Engineer: The target is a YciI family protein from Streptomyces, possibly one domain of it: MSYYVLDYSYVDDYLERRDAYRQAHLDLIRESHRRGDLVMAGAMTEAPPRGLIVWRSDGPGPAEEFVRKDPYVANGLVDKWSIRPWHVVDL

The starting minibinder is: NEISEEDLEEIREVAEELAEFLESESDKELFRKMVEEIIEELAGASAEEIIDEVRFLLSAMFI

Predicted starting complex, target first:
Amino acid sequence: MSYYVLDYSYVDDYLERRDAYRQAHLDLIRESHRRGDLVMAGAMTEAPPRGLIVWRSDGPGPAEEFVRKDPYVANGLVDKWSIRPWHVVDL
Amino acid sequence: NEISEEDLEEIREVAEELAEFLESESDKELFRKMVEEIIEELAGASAEEIIDEVRFLLSAMFI
């Protein structure tokens, strides 16, 4: 089990455009959290807007699958994304 | 199996209190809609488990 950070760069108008995709996006978050893969998520809404979604999983596969299914990515609300391993202090 | 009337009332009361954290009526409407979907989805779970999922949904609404 390792941690990964999925980093979304949102387009500037994503808050105005997300309504059509919002429930599907929220459903993916809920499903990923219930499986035990997604542990934390948040957004920085000040420019430049970003989303950080934290994963605890056996490899980056769950985060990669989330990106493939996410209507925000498919519909151009996310300009760029990355998944990077994250070494975390055990608290 | 069906959730008890008492548990449904508790869950919906918590959801109404949580909806007050949302700024817009459209967000409140979506939240309430998804709470009803959670109740149906987790009909076999305890009220506490359903409420935990409802609280998680509220936090996700800010994303």

Analyst: All structures and binding outcomes here are computed, not measured.

Engineer: Would Asp27→Lys with Leu42→Thr in the binder likely compromise its hold on the target?

Analyst: Yes, the predicted hold weakens, so the starting design remains the template, our best so far. Asp27, in the binder's second helix, forms a salt bridge with target Arg22 that a positive lysine cannot. Thr42 also loses leucine's faint contact with target Arg34, so either mutation could contribute.

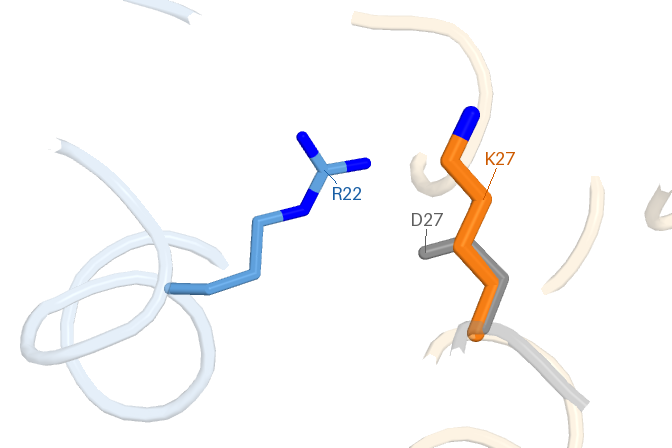
Asp27→Lys beside target Arg22, with the old side chain gray, the new one orange and the target blue. In every panel, a dashed line is a polar contact in that particular model; the text follows the consensus of the predictions, so the two can differ.

Engineer: Is Lys33→Tyr tolerated without loss of affinity?

Analyst: Yes, predicted affinity is about unchanged, and the template stays. A hydrogen bond to target Gln23 gives way to ring packing against it, apparently an even trade.

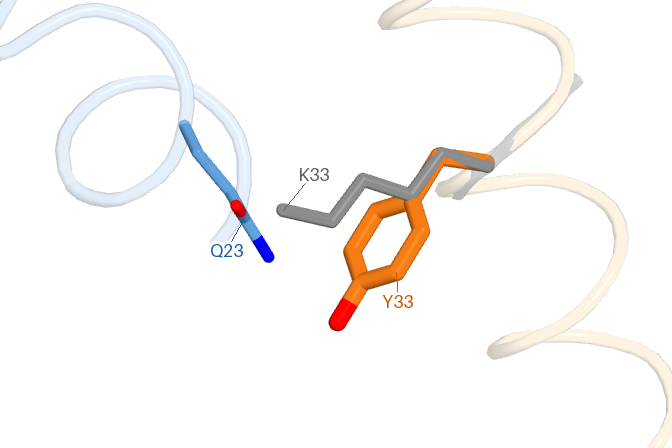
Lys33→Tyr beside target Gln23.

Engineer: How does Ala45→Glu compare with the template?

Analyst: It outperforms it in the predictions and becomes the template. Neither residue at this loop position steadily touches the target. Binder Ile63 gains packing on target Ala43 and loses a backbone hydrogen bond to target Arg18, but the contacts don't clearly explain the gain.

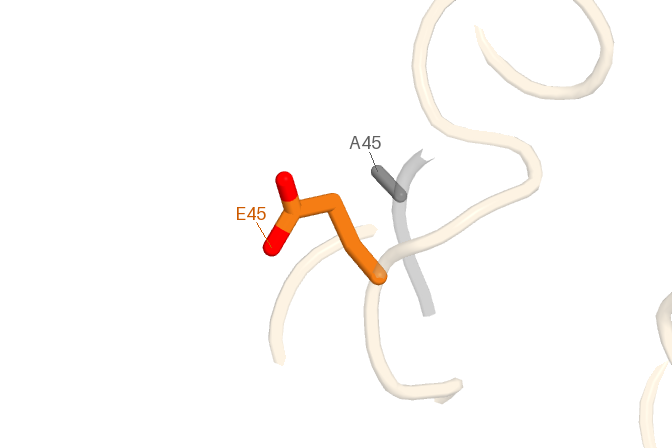
Ala45→Glu, with no target residue close enough to draw.

Engineer: Is the Glu53→Leu, Phe62→Leu mutant a stronger binder?

Analyst: No, it is predicted to be far weaker. Glu53, in the binder's third helix, forms salt bridges with target Arg30 and Arg34, whereas leucine only grazes target His33 and Arg34. Position 62 has no steady contact either way, so lost charge pairing is the likelier cause, though it isn't isolated.

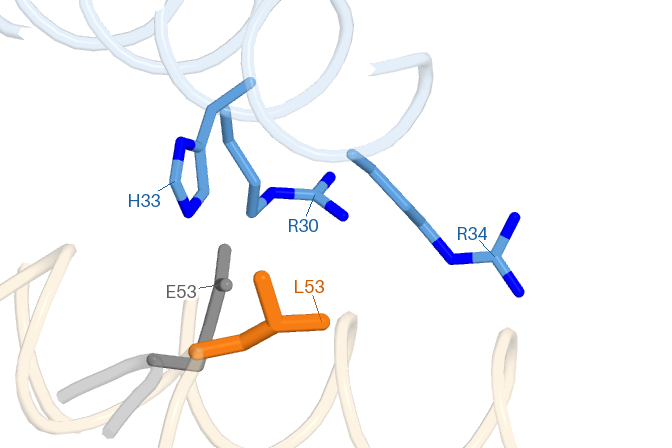
Glu53→Leu near target Arg30, His33 and Arg34.

Engineer: Would Glu41→Met likely compromise the hold?

Analyst: Yes, the modelled hold loosens. Glu41, in the binder's second helix, pairs with target Arg30, which neutral methionine only brushes. That arginine appears to favor an acidic partner here.

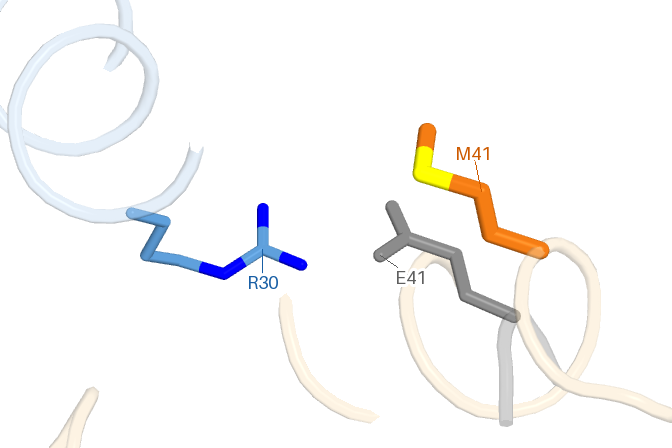
Glu41→Met beside target Arg30.

Engineer: Is Leu30→Ile with Phe56→Met tolerated?

Analyst: No, predicted affinity drops sharply. Binder Leu30 rests against target Arg22 and Gln23, while isoleucine hardly reaches Arg22. Binder Phe56 lies on target Ile29, Arg30 and His33; methionine keeps His33 but shifts toward target Leu38, Met40 and Ala41. Both of the binder's hydrogen bonds to Gln23 also vanish. Either mutation may be responsible.

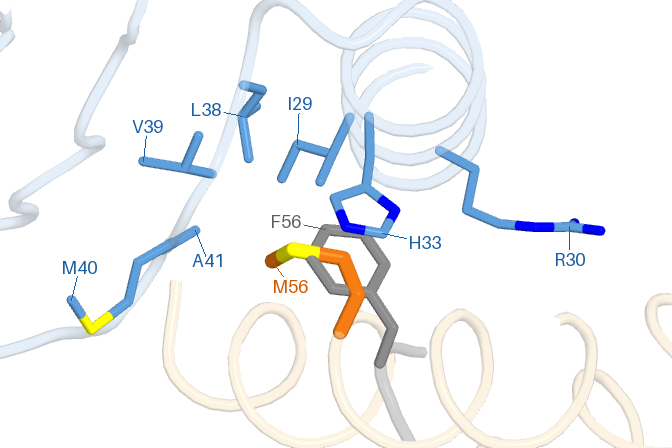
Phe56→Met among target Ile29, Arg30, His33, Leu38, Met40 and Ala41.

Engineer: How does Phe56→Trp compare with the template?

Analyst: It falls far short in the predictions. Tryptophan reaches target Leu38 and hydrogen-bonds to target His33, but leaves target Arg30, while binder Ile63 loses target Ala43. The larger ring probably fits this site less well.

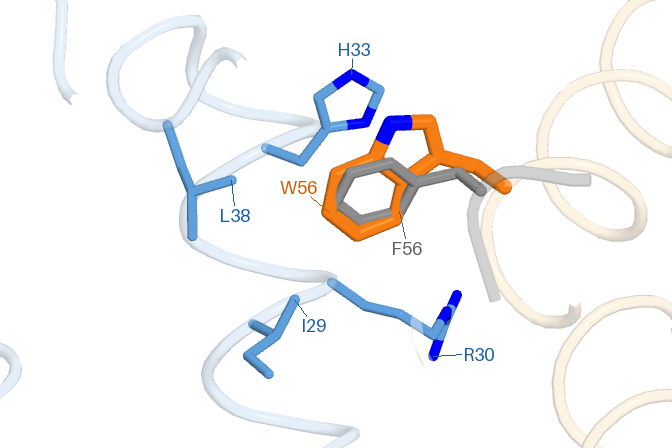
Phe56→Trp among target Ile29, Arg30, His33 and Leu38.

Engineer: Is the Met34→Glu, Glu53→Trp mutant a stronger binder?

Analyst: No, its computed binding is much weaker. Binder Met34 nestles against target Gln23 and Leu26. Glutamate bonds with Gln23 and target Arg30, but abandons Leu26 and approaches the negative target Asp27. Trp53 lies against target Arg30, His33 and Arg34 without either of Glu53's salt bridges.

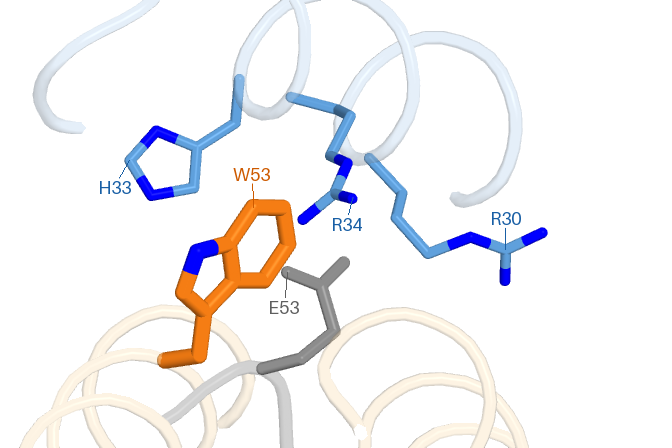
Glu53→Trp against target Arg30, His33 and Arg34.

Engineer: Would Met34→Leu with Leu42→Val likely compromise the hold?

Analyst: Yes, severely, by prediction. Leu34 keeps target Leu26 but misses target Gln23, which binder Leu30 and Glu37 also release. The shorter Val42 no longer reaches target Arg34. Both mutations stay hydrophobic, so shape and reach seem to matter.

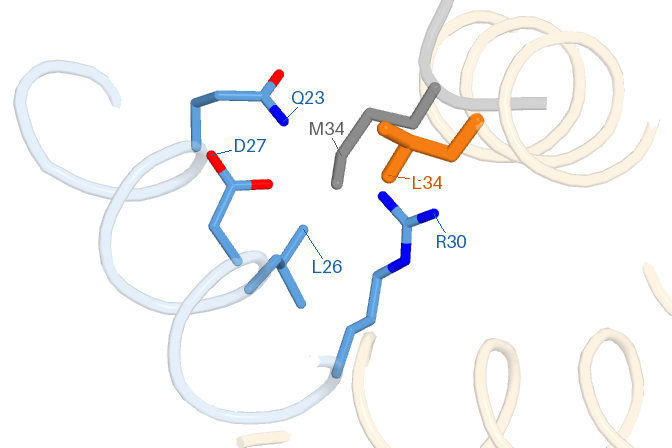
Met34→Leu near target Gln23, Leu26, Asp27 and Arg30.

Engineer: Is Met34→Glu tolerated on its own?

Analyst: No, predicted affinity falls. Its hydrogen bond to target Gln23 and salt bridge with target Arg30 apparently cannot repay the lost nonpolar packing and repulsion from target Asp27. The drop is smaller than with Glu53→Trp included, suggesting that tryptophan adds its own cost.

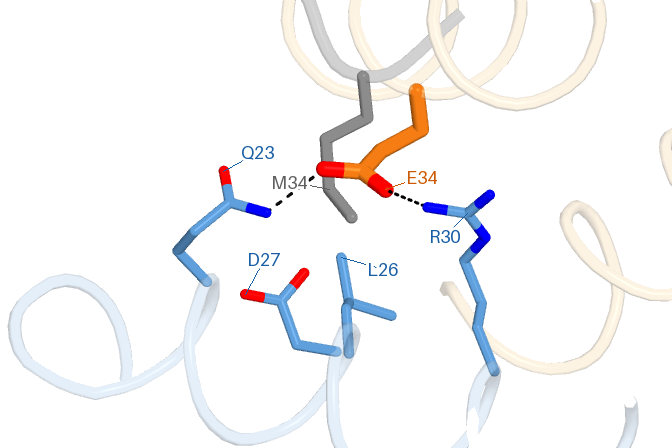
Met34→Glu near target Gln23, Leu26, Asp27 and Arg30.

Engineer: How does Ile38→Trp compare with the template?

Analyst: Its predicted affinity is far lower. Both side chains touch target Arg30 from the second helix, but with tryptophan, binder Leu30 and Met34 lose target Gln23, and binder Glu53 stops packing against Arg30. The extra bulk may unsettle the neighboring contacts.

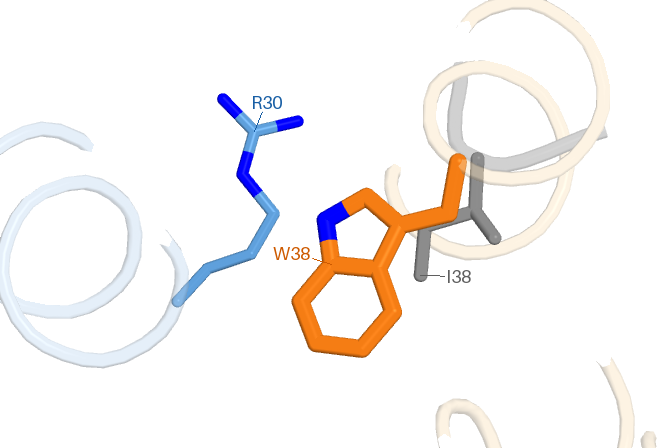
Ile38→Trp against target Arg30.

Engineer: Is the Leu57→Asn, Met61→Phe mutant a stronger binder?

Analyst: No, it is modelled as far weaker. In the third helix, Asn57 meets target Arg30 more closely than leucine does, and Phe61 adds target Leu26 while keeping the backbone hydrogen bond to target Arg22. However, binder Lys33, Met34 and Glu37 all lose target Gln23, which may outweigh those gains.

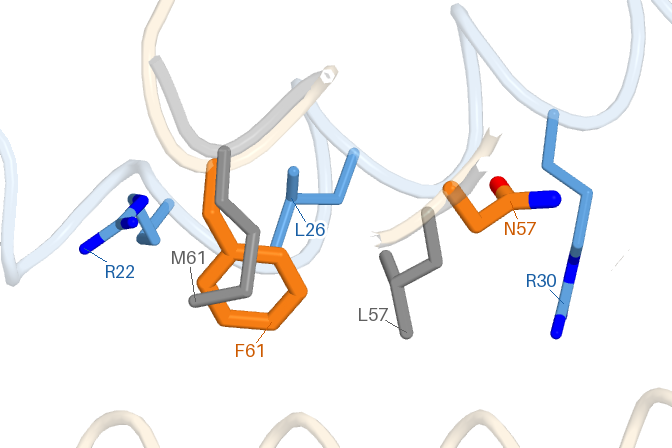
Leu57→Asn and Met61→Phe near target Arg22, Leu26 and Arg30.

Engineer: Would Leu57→Gly with Met61→Leu likely compromise the hold?

Analyst: Yes, a looser hold is predicted. Glycine gives up light contacts with target Leu26 and Arg30 and may destabilize the helix. Leu61 keeps the backbone bond to target Arg22 and gains Leu26, but binder Leu30, Met34 and Glu37 come away from target Gln23.

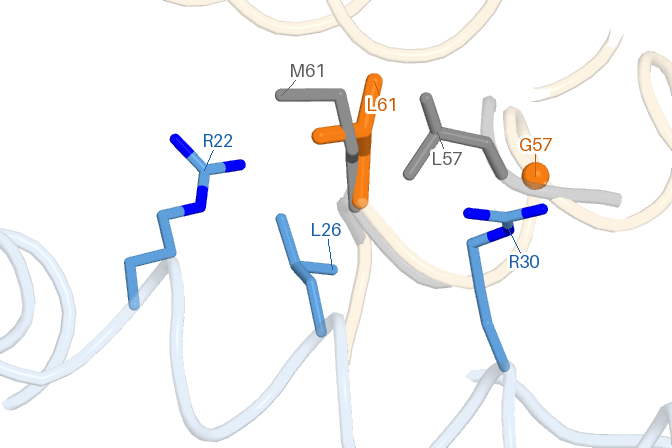
Leu57→Gly and Met61→Leu near target Arg22, Leu26 and Arg30.

Engineer: Is Phe56→Tyr with Leu57→Ala tolerated?

Analyst: No, predicted binding is far poorer. Phe56's packing on target Ile29, Arg30 and His33 is at stake, but this mutant cannot be placed reliably on the target, so its contacts offer no explanation.

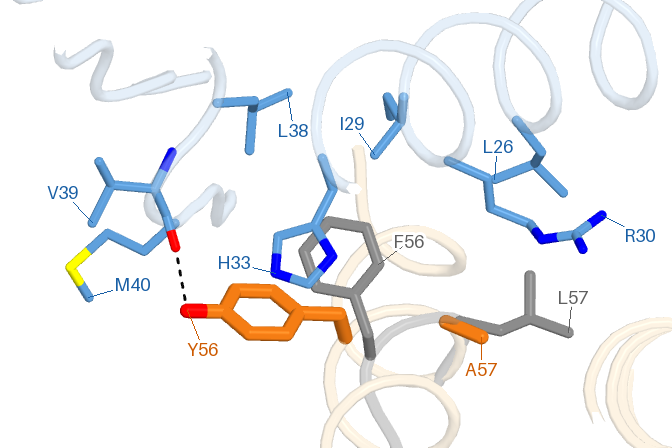
Phe56→Tyr and Leu57→Ala near target Leu26, Ile29, Arg30 and His33.

Engineer: How does Leu42→Trp with Ala60→Met compare with the template?

Analyst: The predictions match closely, so the template stays. Trp42 keeps leucine's contact with target Arg34. Met60 spreads over target Leu26, Ile29 and Arg30, where alanine just skims Leu26. Binder Glu45 gains a salt bridge to Arg34 as binder Glu53 loses its own, so gains and losses may cancel.

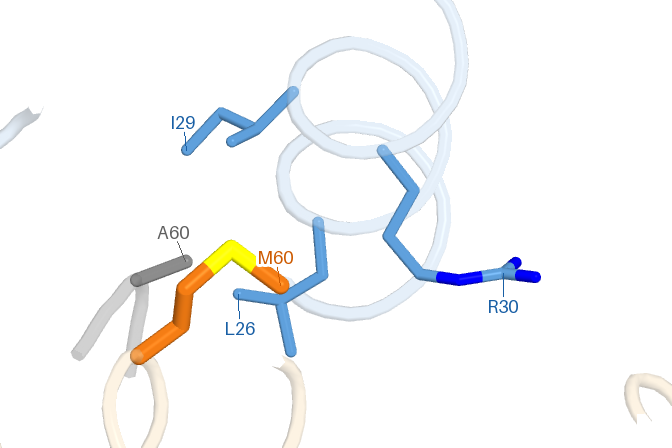
Ala60→Met against target Leu26, Ile29 and Arg30.

Engineer: Is the Glu29→Ala, Ile63→Gln mutant a stronger binder?

Analyst: Yes, it is predicted to be far stronger and becomes the template. At the binder's C-terminus, Ile63 only rests on target Ala41, Gly42 and Ala43. Gln63 hydrogen-bonds to target Tyr10, His25 and the Gly42 backbone, and packs against target Ile29, Ala41 and Ile53. Its own backbone bonds to target Arg18 and Tyr72, and binder Phe62's backbone also engages Arg18.

An amide both donates and accepts hydrogen bonds, which suits this partly polar site. Binder position 29 has no steady contact before or after, so glutamine is the likelier source of the gain, though the mutations aren't separated.

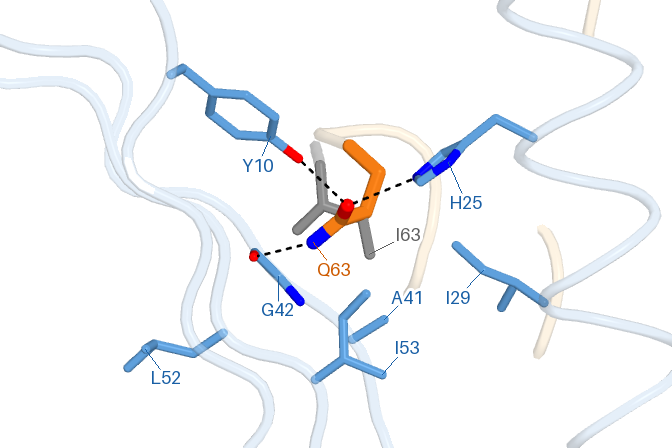
Ile63→Gln among target Tyr10, His25, Ile29, Ala41, Gly42 and Ile53.

Engineer: Would Phe56→Gly with Phe62→Tyr likely compromise the hold?

Analyst: Yes, the expected loss is large. Glycine removes the ring covering target Ile29, Arg30, His33 and, in this template, Leu38. Tyr62 loses the backbone bond to target Arg18, and binder Gln63 loses target His25. The missing ring is a plausible cause, but both mutations may contribute.

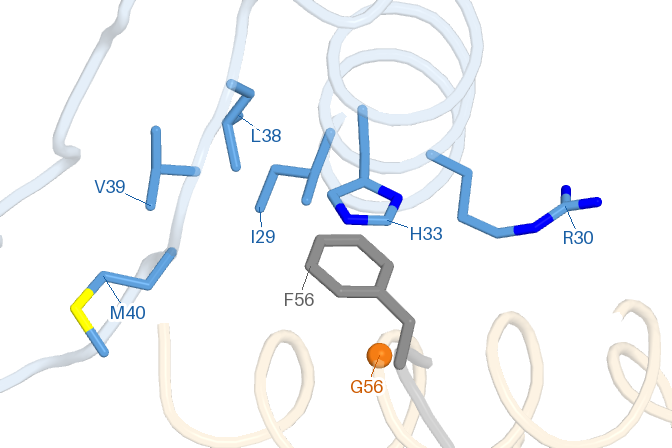
Phe56→Gly near target Ile29, Arg30, His33 and Leu38.

Engineer: Is Glu37→Gln with Phe56→Tyr tolerated?

Analyst: No, computed affinity falls steeply. Gln37 keeps the hydrogen bond to target Gln23 and removes a like charge near target Asp27, which looks harmless. Tyr56 loses target Leu38, while binder Gln63 loses target Tyr10 and Ile29, and binder Phe62 loses target Arg18. The added hydroxyl may disturb the fit, though it is never tested alone.

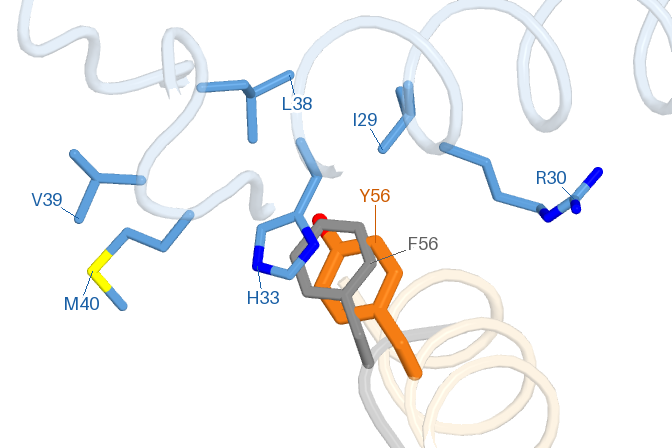
Phe56→Tyr among target Ile29, Arg30, His33 and Leu38.

Engineer: How does Glu9→Arg compare with the template?

Analyst: Predicted affinity is about the same, and the template stays. This first-helix position has no steady target contact with either charge, which probably explains the indifference.

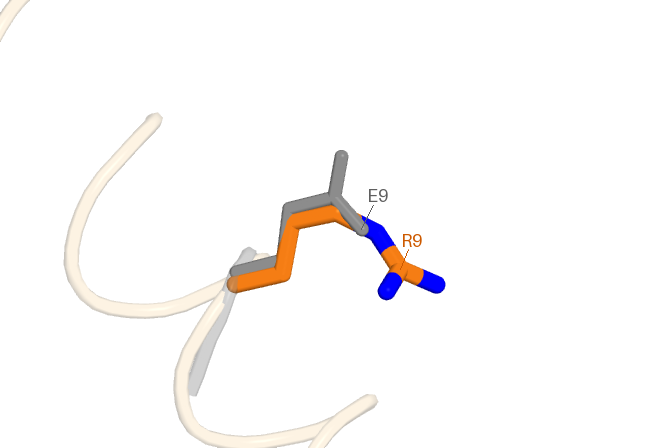
Glu9→Arg, with no target residue close enough to draw.

Engineer: Which design is best overall?

Analyst: The one carrying Glu29→Ala, Ala45→Glu and Ile63→Gln, which has a confidently modelled interface and is predicted to bind far better than the start: NEISEEDLEEIREVAEELAEFLESESDKALFRKMVEEIIEELAGESAEEIIDEVRFLLSAMFQ

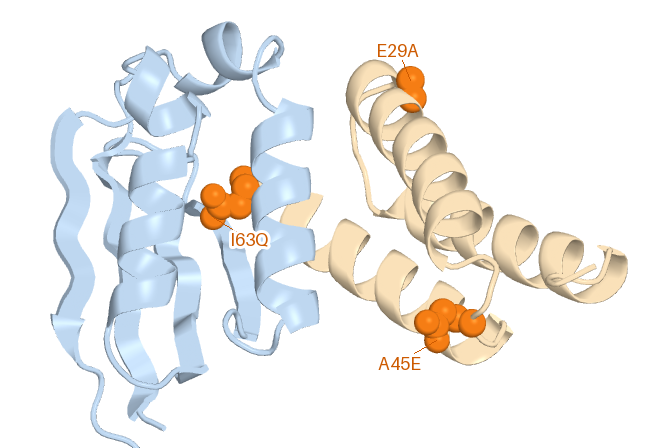
The whole final complex, with the target pale blue, the binder pale orange and the side chains that differ from the start as orange spheres.

Engineer: What does this target want from a binder?

Analyst: The predictions favor acidic side chains facing its arginines: binder Asp27 for target Arg22, Glu41 for target Arg30, and Glu53 for target Arg30 and Arg34. They favor closely fitted nonpolar residues along the same target helix, namely binder Leu30, Met34, Ile38 and Leu42, with contacts to target Gln23 preserved. Phenylalanine appears to suit binder position 56, against target Ile29, Arg30, His33 and Leu38; every mutant replacing it fares far worse. At position 63, they favor glutamine hydrogen-bonding to target Tyr10, His25 and Gly42. Glutamate at 45 is also favored, for unclear reasons.

They argue against removing those salt bridges, putting an acid at binder position 34 near target Asp27, or placing tryptophan at 38 or 56. Binder positions 9, 33, 42 and 60 accept the larger residues tried, without a predicted gain. An added contact seems to help little when it disturbs the existing ones.